A phenylalanine on a helix, lying beside a histidine-bearing loop and a valine on a strand, marked this site on a bacterial transglycosylase SLT domain-containing protein. The binder was a 63-residue helical miniprotein.

Target sequence: MGLRVAAALIVLTALAPNVHGYCFKKAGARYGISPLLLKAISDVESNGDIHAVNYNAASGTVDIGHMQINSFWKKHLGAHYATLFDACYCTMVGAWILKQCIARYGYDWDAVACYHTGCGVADAKSRAKRKRGLAYIRKVKKRLAAAKQP

Starting binder: DDDDEESEDDDPNSPLFKALFPLYQKIVSGKATPKDYKLMKKLSKKAKSKRFWRKVFKKLLSS

Co-folded model of the target and the binder:
Amino acid sequence: MGLRVAAALIVLTALAPNVHGYCFKKAGARYGISPLLLKAISDVESNGDIHAVNYNAASGTVDIGHMQINSFWKKHLGAHYATLFDACYCTMVGAWILKQCIARYGYDWDAVACYHTGCGVADAKSRAKRKRGLAYIRKVKKRLAAAKQP
Amino acid sequence: DDDDEESEDDDPNSPLFKALFPLYQKIVSGKATPKDYKLMKKLSKKAKSKRFWRKVFKKLLSS
């Protein structure tokens, strides 16, 4: 009884997903989003690079963290803005932003385009923005398909 | 957490850390210029260890 129970507990603990690093499962559970989709977005945005910073010269904005959170959200995040360099917090914020897109477009690829461009593909007012949205969807689909393979 | 390797750059007194940390402070405070982002990109390519970045961000969050 005791030795087999202890061994099972050790095995279960060792096999438990390490969600406290990036928190894809926690964020997915909280916001009703597939953890694989959140990881695919992280992979497309930064390859999971928690220190990533990308300056957008045209808009004068910056994207930070592995989910590439735009500085548009700085006022909303307030004192927690620098916390976007924490892997788990950045995932939680990214998932929350995607949830805002899902509220507008449904749980659909238009919501994923919205995460990147600010609007769904059909709502893009320029050909360039529509093309960026479609390209982003294609990249996310590719990473998601790779994550589902045995 | 899995640290790949330790480096002398991990030291907060190292030249790389002393150059890179203030750039990240400017970024999060909204005071970074386009020149600052360019320099940050150049320097961050030299910082290869997870331990280095953990120390940068720990200090950033405590300040």
């Amino acid at each position: 009884m005791g030795l087999r129970v202890a061994a099972a507990l050790i095995v279960l603990t060792a096999l438990a997903p390490n969600v406290h690093g990036y928190c894809f499962k926690k964020a997915g559970a909280r916001y009703g989003i597939s953890p694989l989709l959140l990881k695919a977005i992280s992979d497309v945005e930064s390859n999971g690079d928690i220190h990533a910073v990308n300056y957008n010269a045209a808009s004068g904005t910056v994207d930070i963290g592995h989910m590439q959170i735009n500085s548009f959200w700085k006022k909303h995040l307030g004192a927690h803005y620098a916390t976007l360099f924490d892997a788990c917090y950045c995932t939680m914020v990214g998932a929350w932003i995607l949830k805002q897109c899902i509220a507008r477009y449904g749980y659909d690829w238009d919501a994923v385009a919205c995460y990147h461009t600010g609007c769904g593909v059909a709502d893009a007012k320029s050909r360039a923005k529509r093309k960026r949205g479609l390209a982003y969807i294609r990249k996310v689909k590719k990473r998601l398909a790779a994550a589902k393979q045995p | 957490d899995d640290d790949d390797e330790e480096s002398e750059d991990d030291d907060p007194n190292s030249p790389l850390f002393k150059a890179l940390f203030p750039l990240y402070q400017k970024i999060v405070s909204g005071k970074a210029t386009p020149k600052d982002y360019k320099l940050m990109k150049k320097l961050s390519k030299k910082a290869k260890s997870k331990r280095f970045w953990r120390k940068v961000f720990k200090k950033l969050l405590s300040s």

All structures, and all verdicts on whether binding rose, fell or held, were computed rather than measured. Each design was compared with the reference, the best binder up to that point. Mutations always refer to the binder.

The first design combined F57→Y and L61→I in helix 3, where F57 touched target I50, H51 and F85, and L61 touched target A82 and T83. Predictions suggested poorer binding, so the starting binder remained the reference. Y57 kept only F85 and I61 only T83; the added hydroxyl or the altered branching may have spoiled the fit.

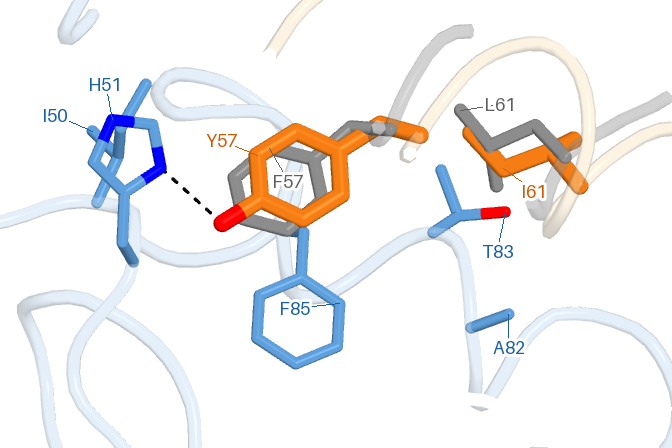
F57→Y and L61→I (old side chains gray, new orange) with target I50, H51, A82, T83 and F85 (blue). Only one of the repeated predictions is pictured each time, with dashes for its possible hydrogen bonds; a bond that most other predictions lack is treated as absent in the text.

In helix 2, Y37→F and M40→Q changed a ring lying against target V53, Y55 and V62 and a methionine touching V53. This variant was predicted to bind more avidly and became the reference. Both residues kept their partners, so contacts did not explain the gain, and neither mutation could be credited alone.

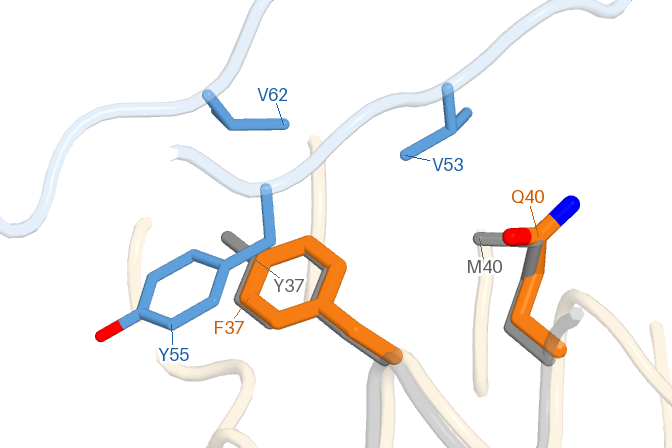
Y37→F and M40→Q with target V53, Y55 and V62.

P34→L and K41→H replaced a proline resting on target Y55 and a lysine hydrogen-bonded to target N54 and the V53 backbone. The binder was now expected to bind much less readily, and both were dropped. L34 still reached Y55, but H41, perhaps too short, lost both bonds. New backbone hydrogen bonds from binder V28 and S29 to target K74 apparently could not compensate.

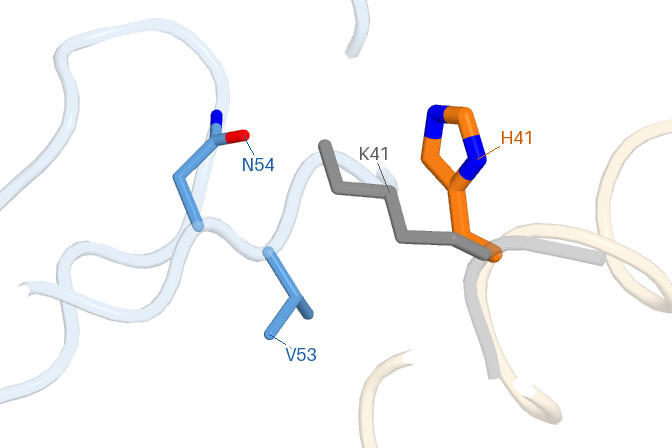
K41→H with target V53 and N54.

L60→F enlarged a helix 3 residue that touched target A82 and F85. With it, the binder was predicted to underperform the reference badly, so leucine stayed. The ring met the same partners and the backbone bonds to target K74 appeared again, leaving the loss unexplained.

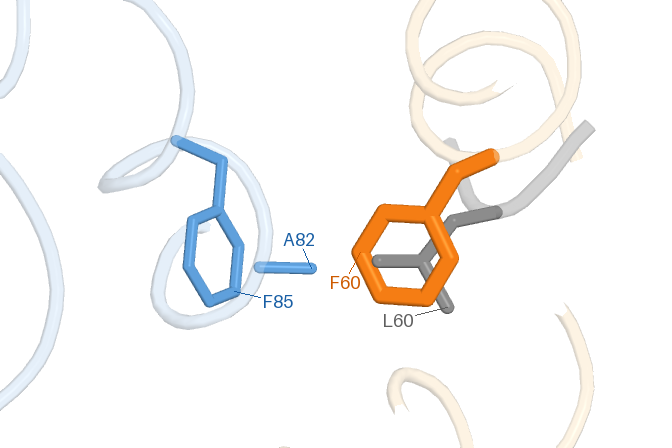
L60→F with target A82 and F85.

F37→M and Q40→L altered the ring on target V53, Y55 and V62 and the glutamine on V53. The modelled grip loosened sharply, and the pair was discarded. M37 traded V62 for N54, L40 only grazed V53, and binder K41 lost its bond to the V53 backbone. A flat ring may have seated helix 2 better than a flexible chain, though L40 could also have been responsible.

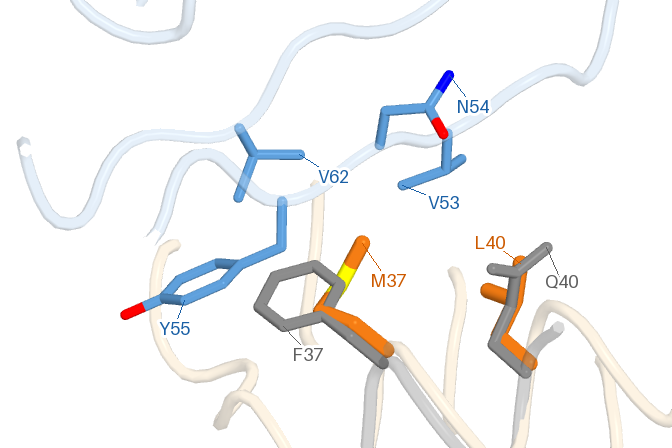
F37→M and Q40→L with target V53, N54, Y55 and V62.

Q40→L was then paired with K41→L, changing the contact with target V53 and the lysine bonded to V53 and N54. The variant was seemingly a far weaker binder in the calculations and was set aside. No reliable placement emerged, plausibly because leucine side chains cannot form hydrogen bonds.

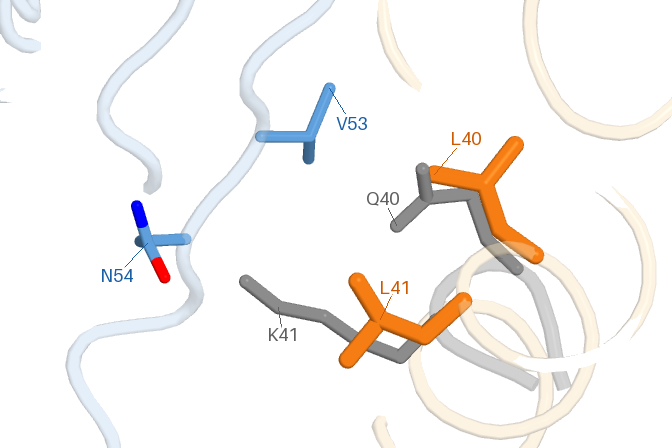
Q40→L and K41→L with target V53 and N54.

R54→K exchanged positive residues at a helix 3 position with no lasting hold on the target. Predictions suggested essentially unchanged binding, and the reference stood. Lysine also stayed clear of the target, which probably made the swap neutral.

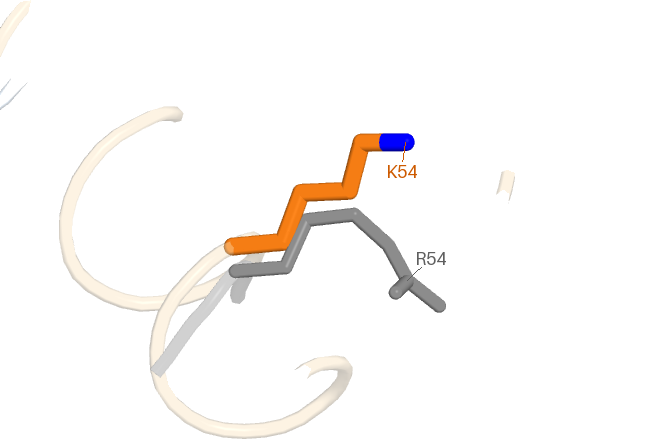
R54→K, with no target residue near enough to draw.

V56→F enlarged another helix 3 residue that lacked a persistent target contact. This variant was predicted to bind more avidly and became the reference. F56 did not engage the target either, and binder V28 lost target Y81. The benefit may have been indirect, through packing within the binder.

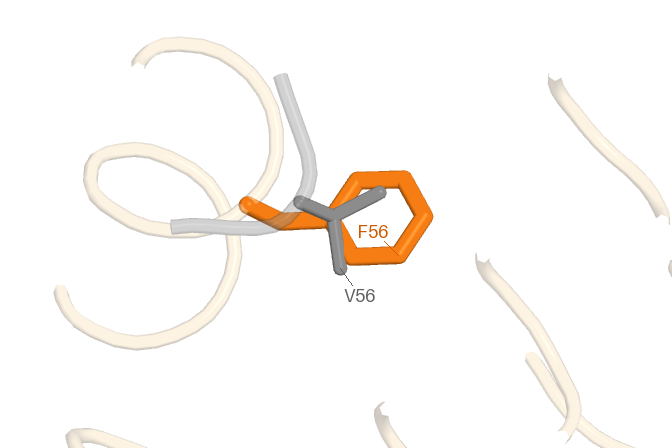
V56→F, with no target residue near enough to draw.

K41→N and L61→A shortened the lysine bonded to target V53 and N54 and the leucine against target A82 and T83. The binder was now expected to bind less readily, so neither was kept. Both new residues lost touch with the target, probably for lack of reach. Binder W53 also lost a hydrogen bond to target H51, although binder V28 regained Y81.

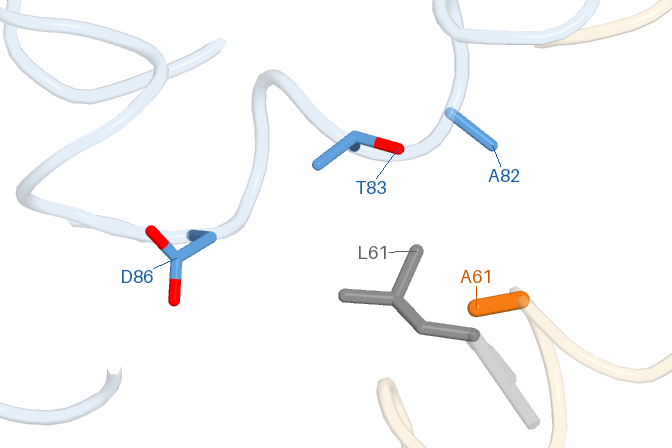
L61→A with target A82, T83 and D86.

F37→Y restored the hydroxyl on the ring against target V53, Y55 and V62, while L60→A trimmed a residue that only brushed target F85. With both, the binder was predicted to fall far short of the reference, which was retained. Y37 kept its partners, but A60 reached none. Binder V28 lost target F85, F57 lost target I50, and W53 lost its bond to target H51, hinting that bulk at position 60 supported neighbouring contacts.

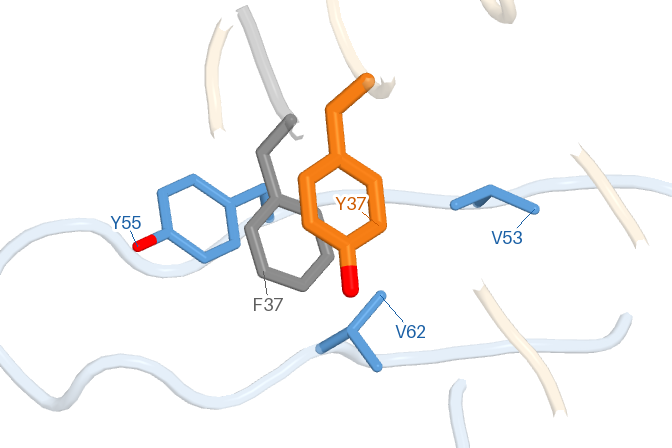
F37→Y with target V53, Y55 and V62.

Y24→I and P34→Q replaced the proline beside target Y55 and a helix 1 tyrosine that touched target V53 and F85 while hydrogen-bonding to the H51 backbone. The computed grip weakened greatly, and both were rejected. The binder's position became uncertain, perhaps because isoleucine offered neither tyrosine's reach nor its hydroxyl.

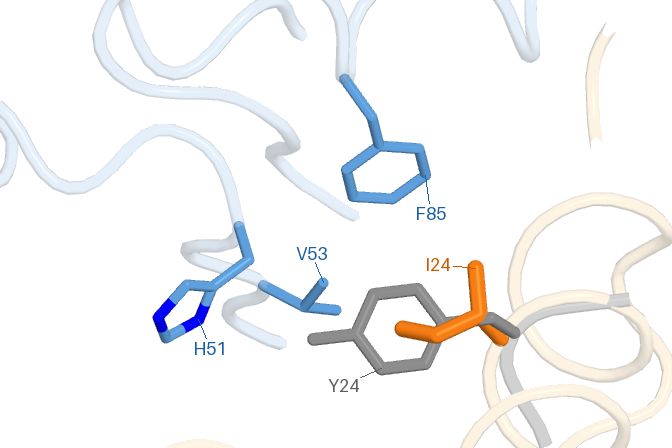
Y24→I with target H51, V53 and F85.

I27→L and W53→S changed an isoleucine against target V53 and the tryptophan that leaned on and hydrogen-bonded to target H51. The variant looked a much weaker binder in the modelling and was not carried forward. No dependable complex was found. Losing the large indole seemed the likelier cause, but the mutations were not separated.

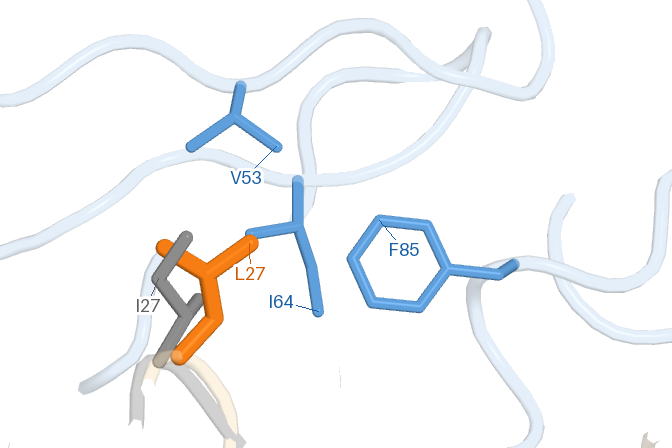
I27→L with target V53, I64 and F85.

S44→P changed a helix 2 serine in slight contact with target H51. Predictions suggested far poorer binding, so serine stayed. The binder adopted a different pose, with P44 off the target. Proline lacks a backbone NH and may have distorted the helix.

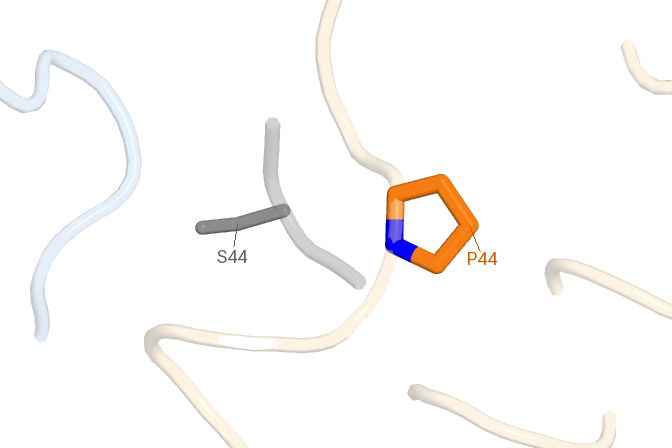
S44→P, with the old binder laid onto the new pose and no target residue near enough to draw.

G30→Q and W53→V changed a loop glycine that skimmed target K74 and the tryptophan bonded to target H51. This variant was predicted to bind far less avidly and was dropped. Q30 lay against K74 and bonded to the target S71 backbone, and binder V28 regained Y81. However, the new valine touched H51 without a hydrogen bond, binder F57 lost target I50, and L61 lost target A82. The indole may have anchored helix 3.

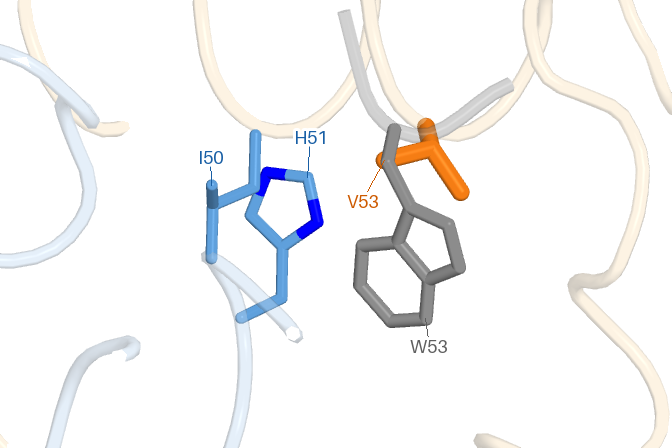
W53→V with target I50 and H51.

L60→F returned alongside S62→K, replacing a leucine that brushed target F85 and a serine without a regular partner. The binder was now expected to bind more readily and became the reference. F60 only grazed target A82 and K62 held nothing, but binder V28 recovered target Y81 and L61 reached target D86. Since L60→F alone had fared badly earlier, the difference may have come from K62, the F56 now present, or both.

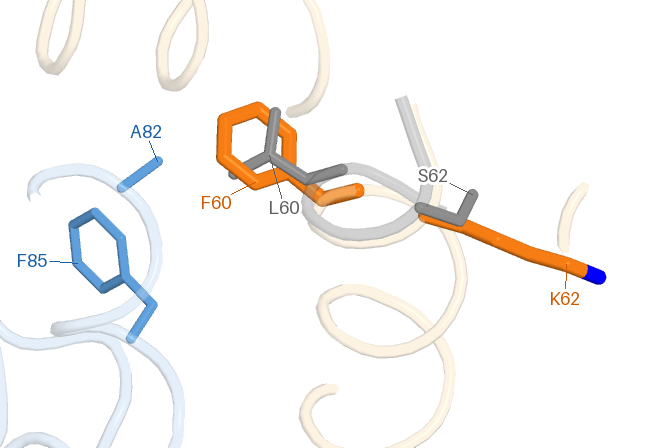
L60→F and S62→K with target A82 and F85.

V28→L lengthened a helix 1 residue nestled against target Y81, A82 and F85, its backbone bonded to target K74. With it, the binder was predicted to trail the reference by a wide margin, so valine stayed. L28 kept those contacts, but binder L61 lost target D86. The space may have been too snug for leucine.

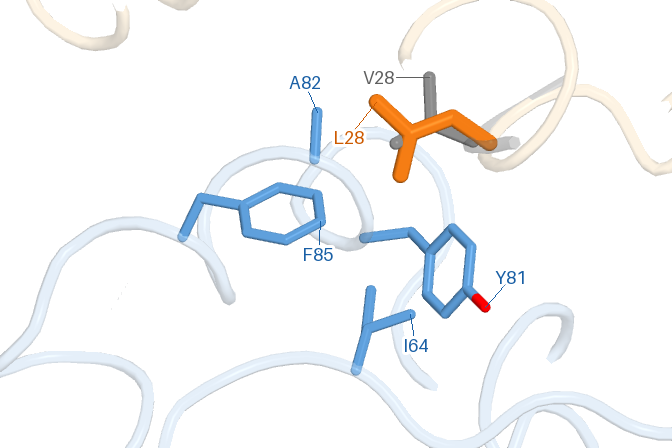
V28→L with target I64, Y81, A82 and F85.

Y24→T replaced the tyrosine spanning target V53, F85 and the H51 backbone. The modelled grip loosened drastically, and the mutation was discarded. The binder again had no trustworthy placement, this time from changing Y24 alone. Threonine has a hydroxyl but, like isoleucine, was probably too short to bridge these partners.

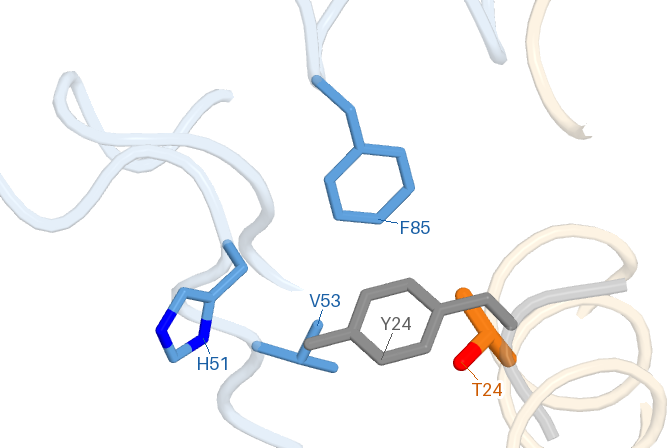
Y24→T with target H51, V53 and F85.

S44→E and F57→L altered the serine near target H51 and the ring on target I50, H51 and F85. The variant was seemingly no different in predicted binding, and the reference stood. E44 touched and hydrogen-bonded to H51, and L57 kept all three partners. Binder L61 traded target A82 for F85, while W53 lost target I50, so gains and losses may have cancelled.

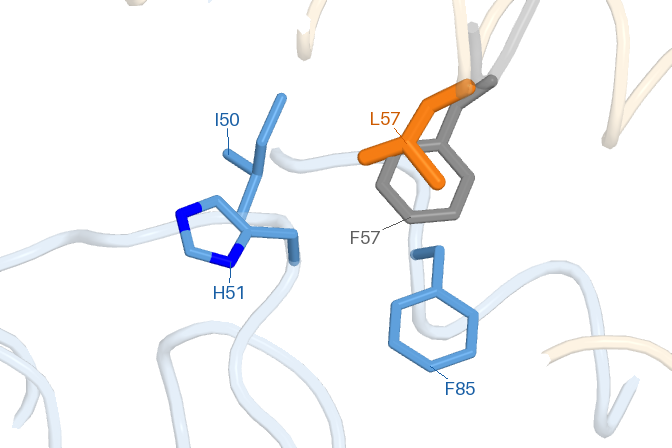
F57→L with target I50, H51 and F85.

The best design overall carried Y37→F, M40→Q, V56→F, L60→F and S62→K. It was predicted to bind far better than the starting binder, with a confidently modelled interface.

Final binder: DDDDEESEDDDPNSPLFKALFPLYQKIVSGKATPKDFKLQKKLSKKAKSKRFWRKFFKKFLKS

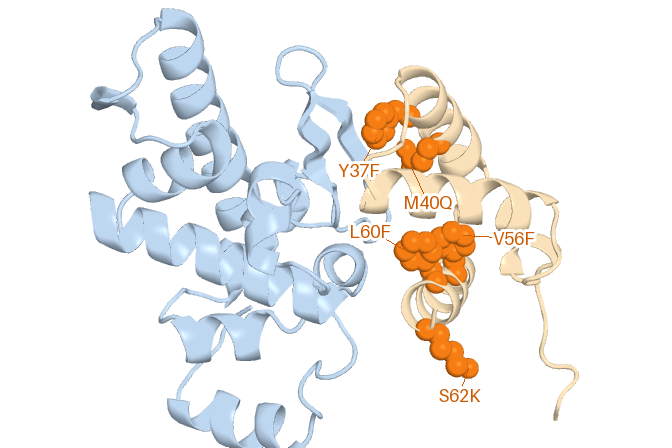
The final complex, with the target pale blue, the binder pale orange and side chains that differ from the start as orange spheres.

For this target, the predictions favored a tyrosine at binder position 24, bridging target V53, F85 and the H51 backbone, and a compact valine at 28 against target Y81, A82 and F85. Along the target's strands, they favored I27 and Q40 on V53, F37 across V53, Y55 and V62, and K41 hydrogen-bonding to N54 and the V53 backbone. In helix 3, they favored tryptophan at 53 for target H51, a nonpolar residue at 57 over target I50, H51 and F85, and leucine at 61 by target A82 and D86. F56 helped without a direct contact, while F60 was favored only in company with F56 and K62. The predictions argued against shrinking Y24, enlarging V28 or placing proline at 44, and every design that replaced K41 or W53 fared worse, though always with a second mutation present.